Substitutions in an antibody Fv modelled against propanediol dehydratase

The target is a bacterial propanediol dehydratase: MYVEQERPTVKIFFHEGPRSAALLRQIGFGLEEEGIPYEAVADSSEDEACGLAWNAARASQMEVGIGIDAGTVALHYAKLDRDRPLLKTAAASDSEEIRVIGTNAGRLVKKLPLKITESIVDKVVK

The starting Fv, with heavy chain (HC) and light chain (LC) each numbered sequentially: VH: QVQLQQSDAELVKPGASVKISCKASGYFFTQFHMHWVKQKPEQGLEWIGYISPSTNGAKYNEKFKGKATLTADKSSSTAYMQLNSLTSEDSAVYFCKMGTTDYWGQGTTLTVSS VL: DIVMTQSQKFMSTSLGNRVSVTCKASQNVKNRLAWFQQKPGQSPKTLIYSASYRDSGVPDRFTGSGSGTDFTLTINNVQSEDLAEYFCQQDKELPLTFGGGTKLEIK

A model of the two together, with the target as the first chain:
Amino acid sequence: MYVEQERPTVKIFFHEGPRSAALLRQIGFGLEEEGIPYEAVADSSEDEACGLAWNAARASQMEVGIGIDAGTVALHYAKLDRDRPLLKTAAASDSEEIRVIGTNAGRLVKKLPLKITESIVDKVVK
Amino acid sequence: QVQLQQSDAELVKPGASVKISCKASGYFFTQFHMHWVKQKPEQGLEWIGYISPSTNGAKYNEKFKGKATLTADKSSSTAYMQLNSLTSEDSAVYFCKMGTTDYWGQGTTLTVSS
Amino acid sequence: DIVMTQSQKFMSTSLGNRVSVTCKASQNVKNRLAWFQQKPGQSPKTLIYSASYRDSGVPDRFTGSGSGTDFTLTINNVQSEDLAEYFCQQDKELPLTFGGGTKLEIK
Repeated sequence: MYVEQERPTVKIFFHEGPRSAALLRQIGFGLEEEGIPYEAVADSSEDEACGLAWNAARASQMEVGIGIDAGTVALHYAKLDRDRPLLKTAAASDSEEIRVIGTNAGRLVKKLPLKITESIVDKVVK
Repeated sequence: QVQLQQSDAELVKPGASVKISCKASGYFFTQFHMHWVKQKPEQGLEWIGYISPSTNGAKYNEKFKGKATLTADKSSSTAYMQLNSLTSEDSAVYFCKMGTTDYWGQGTTLTVSS
Repeated sequence: DIVMTQSQKFMSTSLGNRVSVTCKASQNVKNRLAWFQQKPGQSPKTLIYSASYRDSGVPDRFTGSGSGTDFTLTINNVQSEDLAEYFCQQDKELPLTFGGGTKLEIK
């Protein structure tokens, strides 16, 4: 008997917007670089990236989620406090900074050290 | 770069059906809903509905249920809108639109004349 | 359905002036509001999304502001190419709904 199961993936919940396609592409490159499967879903149930990321993490069998709103990309883990995502960065950040969010999502799944850049360390995330 | 190329203008008789296409490029077609919008001259814009290319599920404005049928073909990255039982009230420009706020197609003019 | 109201159907101004186009939602849409520009004979073009974020390539003289139910598109230093109709749209919930439009004329 074949039983269909949802594949373990990192989930990305995002607001549709002019930046979304480019953001998803870069985040996807980071996850692919780490060899981690992911699924991106347009979602409007939350107003902000933090809530989107937390919901995505809780929907993920890997317990890792990414949320994207118009101004912010957030990385979350299902067992963290909803209001304290693991990482946040501006959606307007360089493509390399955005890719690193995907890389770190993959590294979080694999329990590897996260990549930290100067702009992530130095920034107060909105 | 995102491009949405719609099919050419149509001139059709009342009672007929028409199928308008929207070919997408420059993004991952299955990650975004494709929306459709109606615009009559000197009138506002009306949202018709969307199609999810990944699930082939559609959502419709109640006003357009039974009038419009939305589909997508993943292999060709093309969304379609079929309009049935055409009347003069269906004469309009129809736009496909990537996402809720992103990119618009060039529009397809539909003229229903007796 | 959320009704989007643009109370001014027409506005007239001179080059270099500042104009404000308003949009009111019948219920709270938070920041889920976009502004589109449509020039005669063309398809709509996104100017502003999520109330205040400019789309790529949109001049910074276009700014969006507001939240909740009251929103404003401000055009500073109006140029001749700004002759267009401006629409608001909410994407807080389905069906998506549009304002009736505001036509900007330049003297």

All structures and binding effects here are computed, not measured, and may be mistaken.

What happens when HC p.Thr101Gly + LC p.Tyr49Lys is applied to the starting design? Predicted affinity falls, and the starting design remains the template, the best design so far. The first substitution strips a side chain from CDR-H3, and the second replaces a framework aromatic ring with a flexible, positively charged chain. Neither design settles reliably on the target, so the loss cannot be traced to a contact or to either substitution.

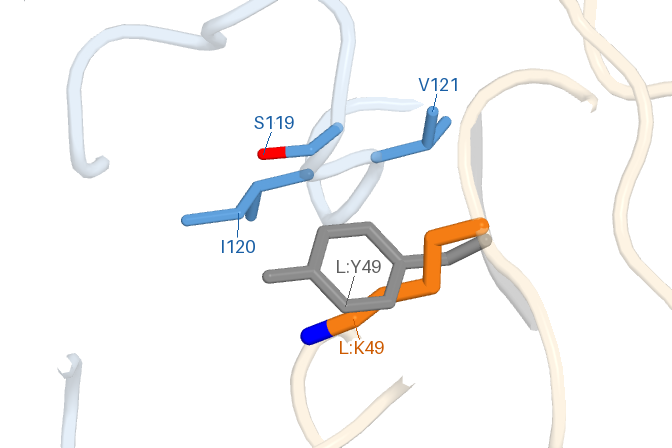
LC p.Tyr49Lys with target Ser119, Ile120 and Val121, the old binder laid onto the new pose; old side chains are gray, new ones orange and target residues blue. Throughout, dashed lines are the polar contacts of just the one model drawn; the discussion ignores those that don't recur across predictions.

How does LC p.Arg32Thr + LC p.Asp55Ser fare? The pair is predicted to be deleterious and is dropped. It trades a positive charge in CDR-L1 and a negative charge in CDR-L2 for small hydroxyl-bearing side chains. The placement of the Fv stays uncertain, leaving no dependable contacts to interpret.

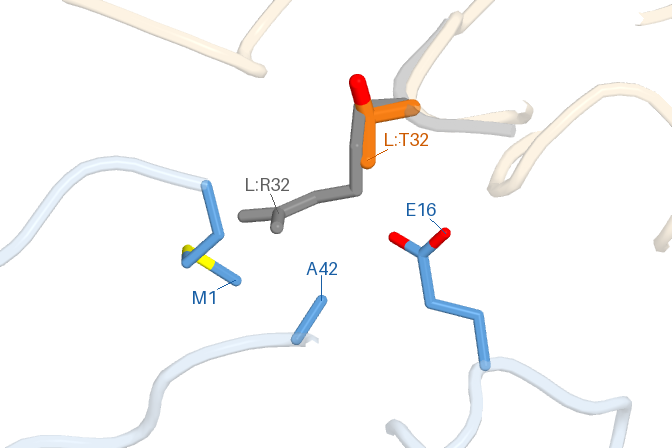
LC p.Arg32Thr with target Met1, Glu16 and Ala42, the old binder laid onto the new pose.

What does HC p.Phe32Tyr do in CDR-H1? It brings a predicted loss, so the template is unchanged. Tyrosine keeps the ring and adds a hydroxyl, which needs room and, if buried, a hydrogen-bonding partner. Whether that matters here is unclear, because neither version docks with any certainty.

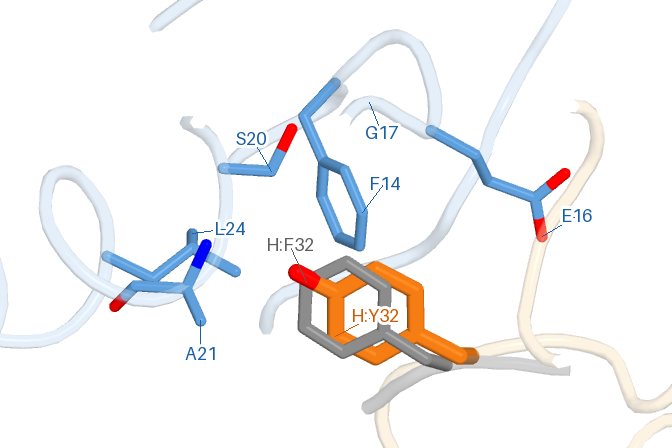
HC p.Phe32Tyr with target Phe14, Glu16, Gly17, Ser20, Ala21 and Leu24.

And HC p.Gly99Asn + LC p.Tyr49Arg? The modelled interface deteriorates, and the variant is set aside. Asparagine restricts a flexible position in CDR-H3, while arginine puts a positive charge in the LC framework. There is still no trustworthy binding geometry. Both variants with a basic residue at LC 49 have lost ground, but each carries a second substitution that could be responsible.

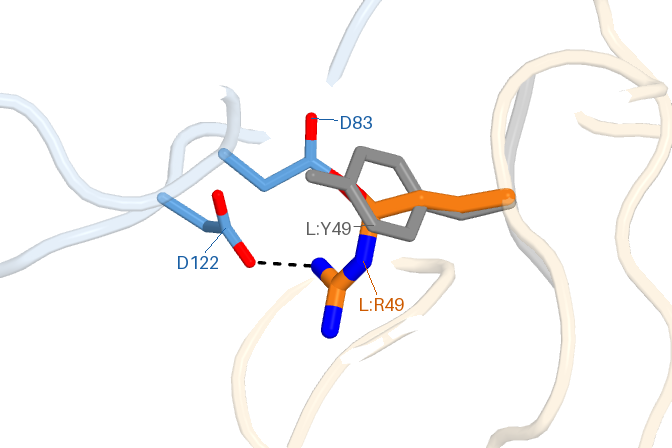
LC p.Tyr49Arg with target Asp83 and Asp122, the old binder laid onto the new pose.

What follows from HC p.Phe32Leu + HC p.Thr100Ser? Predicted affinity rises, and this variant becomes the template. The Fv now takes up a defined position. HC Leu32 in CDR-H1 rests against Phe14 on a target strand. HC Ser100 in CDR-H3 lies against target Glu16 and Gly17 and hydrogen-bonds to the Glu16 backbone.

Both new side chains are smaller than the old ones but similar in character: leucine is still hydrophobic, and serine still has a hydroxyl. The reduced bulk may let the two loops approach the target more closely, although the gain cannot be divided between them.

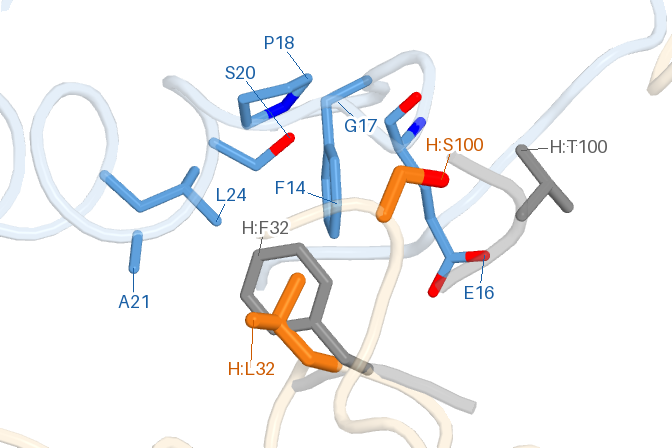
HC p.Phe32Leu + HC p.Thr100Ser with target Phe14, Glu16, Gly17, Pro18, Ser20, Ala21 and Leu24.

What is the effect of HC p.Ser52Arg in CDR-H2? It is predicted to be beneficial and is carried forward. The serine has no consistent contact with the target, whereas the arginine hydrogen-bonds to the backbone of target Ala40. Its length probably lets it span a gap that serine cannot, and its guanidinium group is a good donor for an exposed carbonyl on a strand. Elsewhere, HC Tyr27 comes to lie against target Arg25.

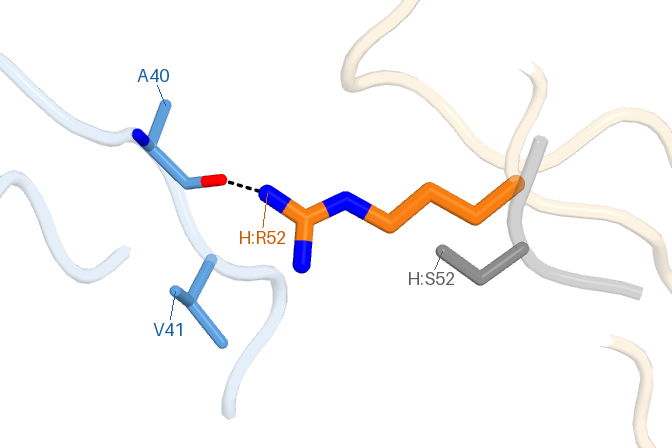
HC p.Ser52Arg with target Ala40 and Val41.

Where does LC p.Asp91Gly in CDR-L3 lead? To a large predicted loss, and the template stays as it is. LC Asp91 hydrogen-bonds through its own backbone to target Ser44. In the variant, the Fv docks differently and the glycine merely grazes target Ser119 and Asp122. Glycine could make the same backbone bond, so the cause may be indirect: a more flexible loop might no longer hold that backbone in place.

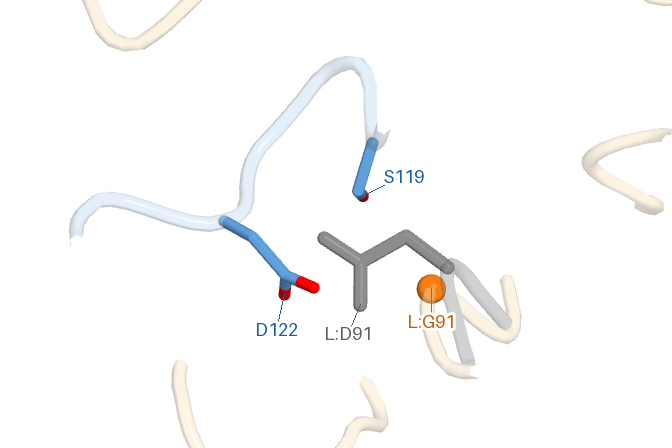
LC p.Asp91Gly with target Ser119 and Asp122, the old binder laid onto the new pose.

What about HC p.Tyr27Asp + LC p.Tyr53Gly? The modelled interface deteriorates sharply, and neither substitution is kept. In the template, HC Tyr27 in CDR-H1 leans on target Arg25, and LC Tyr53 in CDR-L2 covers target Ala70 and Gly71. With both rings gone, the Fv has no reliable placement. Broad aromatic faces suit an arginine side chain or a flat patch of small residues, so lost packing is a plausible cause, though either substitution could dominate.

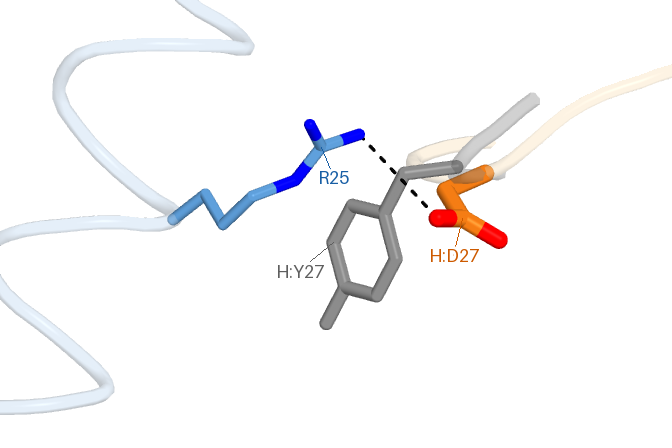
HC p.Tyr27Asp with target Arg25.

How does the model respond to LC p.Arg32Gly in CDR-L1? Predicted affinity falls steeply, and the arginine stays. In the template it both lies against target His15 and hydrogen-bonds to it. Glycine has no side chain to do either, and the docking becomes uncertain. Since this substitution is made alone, it suggests that LC Arg32 helps anchor the Fv on that target loop.

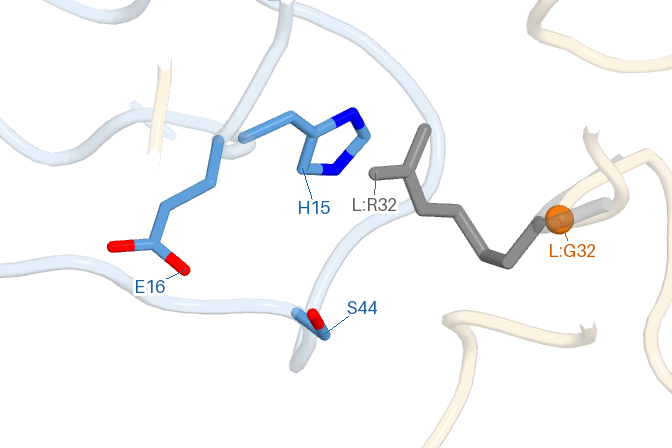
LC p.Arg32Gly with target His15, Glu16 and Ser44, the variant laid onto the earlier design's pose.

What comes of LC p.Asp55Asn in CDR-L2? A predicted gain, which makes this variant the template. Aspartate and asparagine both sit against target Pro18, so the contacts do not explain the difference. One possibility is that a neutral amide of similar size is easier to bury beside a nonpolar proline than a charged carboxylate. The earlier serine here was also neutral, but it came with the removal of LC Arg32 and so offers no clean comparison.

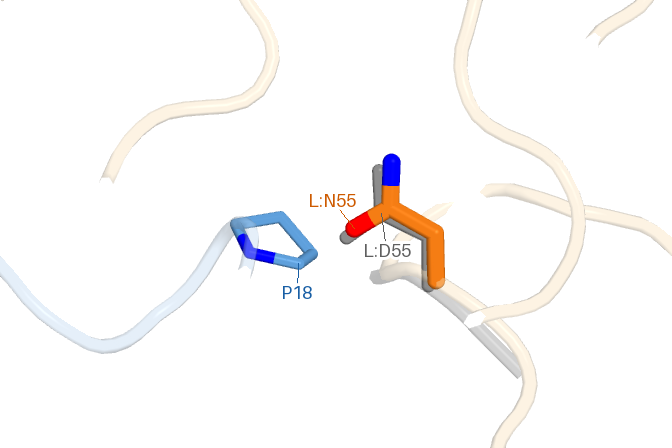
LC p.Asp55Asn with target Pro18.

How does HC p.Gln31His + HC p.Thr101Asn compare with this template? It is predicted to be strongly deleterious and is not adopted. In CDR-H1, HC Gln31 hydrogen-bonds to the backbone of target Ala40, while the histidine only brushes target Phe14, Leu24, Tyr38 and Ala40. In CDR-H3, position 101 makes only glancing contact with either residue, around target Gly17 and Pro18.

The neighbours shift too. HC Ser100 gives up its packing against target Ser20 and Ala21 and its backbone hydrogen bond with Ala21, while it and HC His33 gain hydrogen bonds to target Glu16. This variant alone cannot show which substitution is costly.

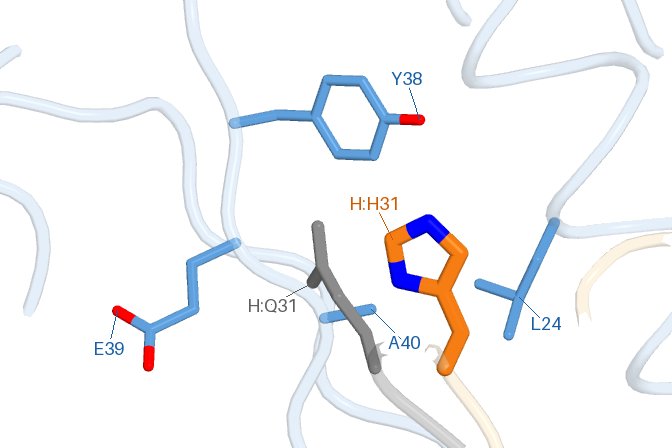
HC p.Gln31His with target Leu24, Tyr38, Glu39 and Ala40.

What does HC p.Ser54Lys in CDR-H2 bring? Predicted affinity falls, so the serine is retained. It has no stable target contact, and the lysine only skims target Glu39. Opposite charges are close, but no salt bridge forms, and the lysine may add a flexible charged chain at the interface edge for little return.

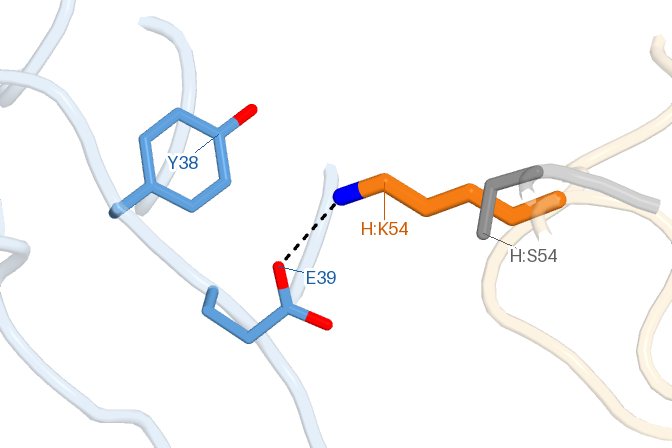
HC p.Ser54Lys with target Tyr38 and Glu39.

What does HC p.Thr101Asn do on its own? The modelled interface deteriorates markedly, and the template stands. The threonine lightly touches target Gly17, Pro18 and Ala21, whereas the asparagine presses against Pro18. HC His33 and HC Ser100 again gain hydrogen bonds to target Glu16. However, HC Phe29 leaves target Leu24, HC Gln31 loses its bond to target Ala40, and HC Ser100 leaves target Ser20.

The small, branched threonine may shape CDR-H3 to fit the start of the target helix in a way that asparagine cannot. This substitution could by itself account for the large predicted loss in the earlier pair.

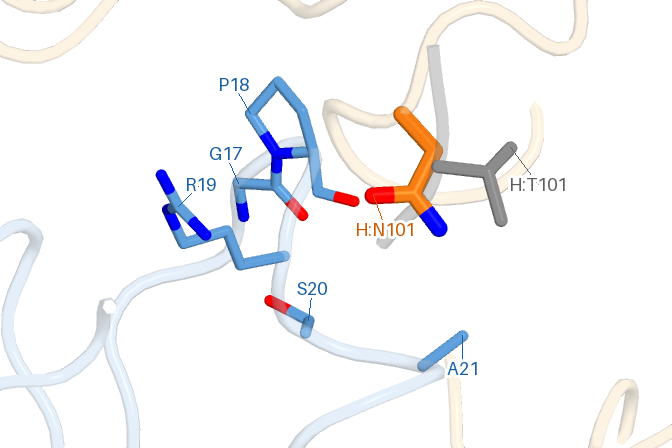
HC p.Thr101Asn with target Gly17, Pro18, Arg19, Ser20 and Ala21.

What happens with HC p.Phe28Ile + HC p.Gln31His, both in CDR-H1? The modelled interface improves, and both substitutions are kept. HC Phe28 has no lasting target contact, but the isoleucine packs against target Arg25, and HC Tyr27 moves from Arg25 to target Ala21. HC His31 gives up the glutamine's bond to Ala40, instead nestling against target Leu24 and Tyr38 and hydrogen-bonding to Tyr38. An imidazole ring suits such a site because it offers both a flat face and polar nitrogens.

HC His33 also gains packing and a backbone hydrogen bond with target Glu16. The contacts of HC Phe29 with target Leu24 and HC Ser100 with target Ser20 disappear, so those losses alone probably do not explain the asparagine result. Neither substitution is tested singly, and the gain belongs to the pair.

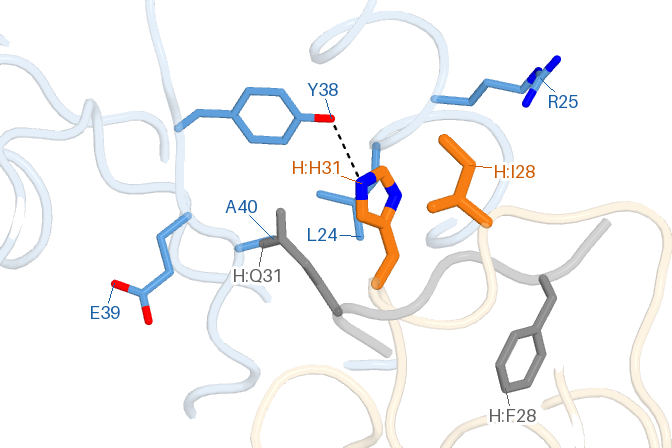
HC p.Phe28Ile + HC p.Gln31His with target Leu24, Arg25, Tyr38, Glu39 and Ala40.

Which design is best overall? This last variant, with a confidently modelled interface and a large predicted gain over the start. It carries HC p.Phe28Ile + p.Gln31His + p.Phe32Leu + p.Ser52Arg + p.Thr100Ser and LC p.Asp55Asn.

Its sequence is: VH: QVQLQQSDAELVKPGASVKISCKASGYIFTHLHMHWVKQKPEQGLEWIGYIRPSTNGAKYNEKFKGKATLTADKSSSTAYMQLNSLTSEDSAVYFCKMGSTDYWGQGTTLTVSS VL: DIVMTQSQKFMSTSLGNRVSVTCKASQNVKNRLAWFQQKPGQSPKTLIYSASYRNSGVPDRFTGSGSGTDFTLTINNVQSEDLAEYFCQQDKELPLTFGGGTKLEIK

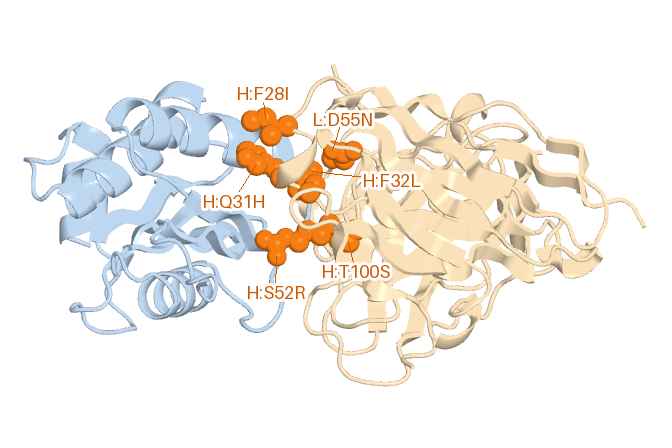
The final complex, with the target pale blue, the binder pale orange and side chains that differ from the start as orange spheres.

What does this target want from a binder? The predictions favor close packing by CDR-H1 on the target helix and neighbouring strands: aliphatic HC Ile28 on Arg25, HC Leu32 on Phe14 and Ala21, aromatic HC Tyr27 on Ala21, and the polar ring of HC His31 on Leu24 and Tyr38.

Along the target loop from His15 to Pro18, they favor hydrogen bonds and a snug fit. LC Arg32 holds His15, while HC His35 and the backbones of HC His33 and HC Ser100 bond to Glu16. HC Asp102, neutral LC Asn55 and LC Tyr49 surround Pro18. That tyrosine also bonds to target Arg19, and LC Tyr53 covers target Ala70 and Gly71. Positive charges are favored where they reach a partner: HC Arg52 forms a salt bridge with target Glu39 and bonds to the Ala40 backbone, and LC Lys30 pairs with target Asp47.

The predictions argue against glycine at LC 32 or LC 91, asparagine at HC 101, lysine at HC 54 and removing HC Tyr27 and LC Tyr53 together. With less structural support, they also disfavor tyrosine at HC 32.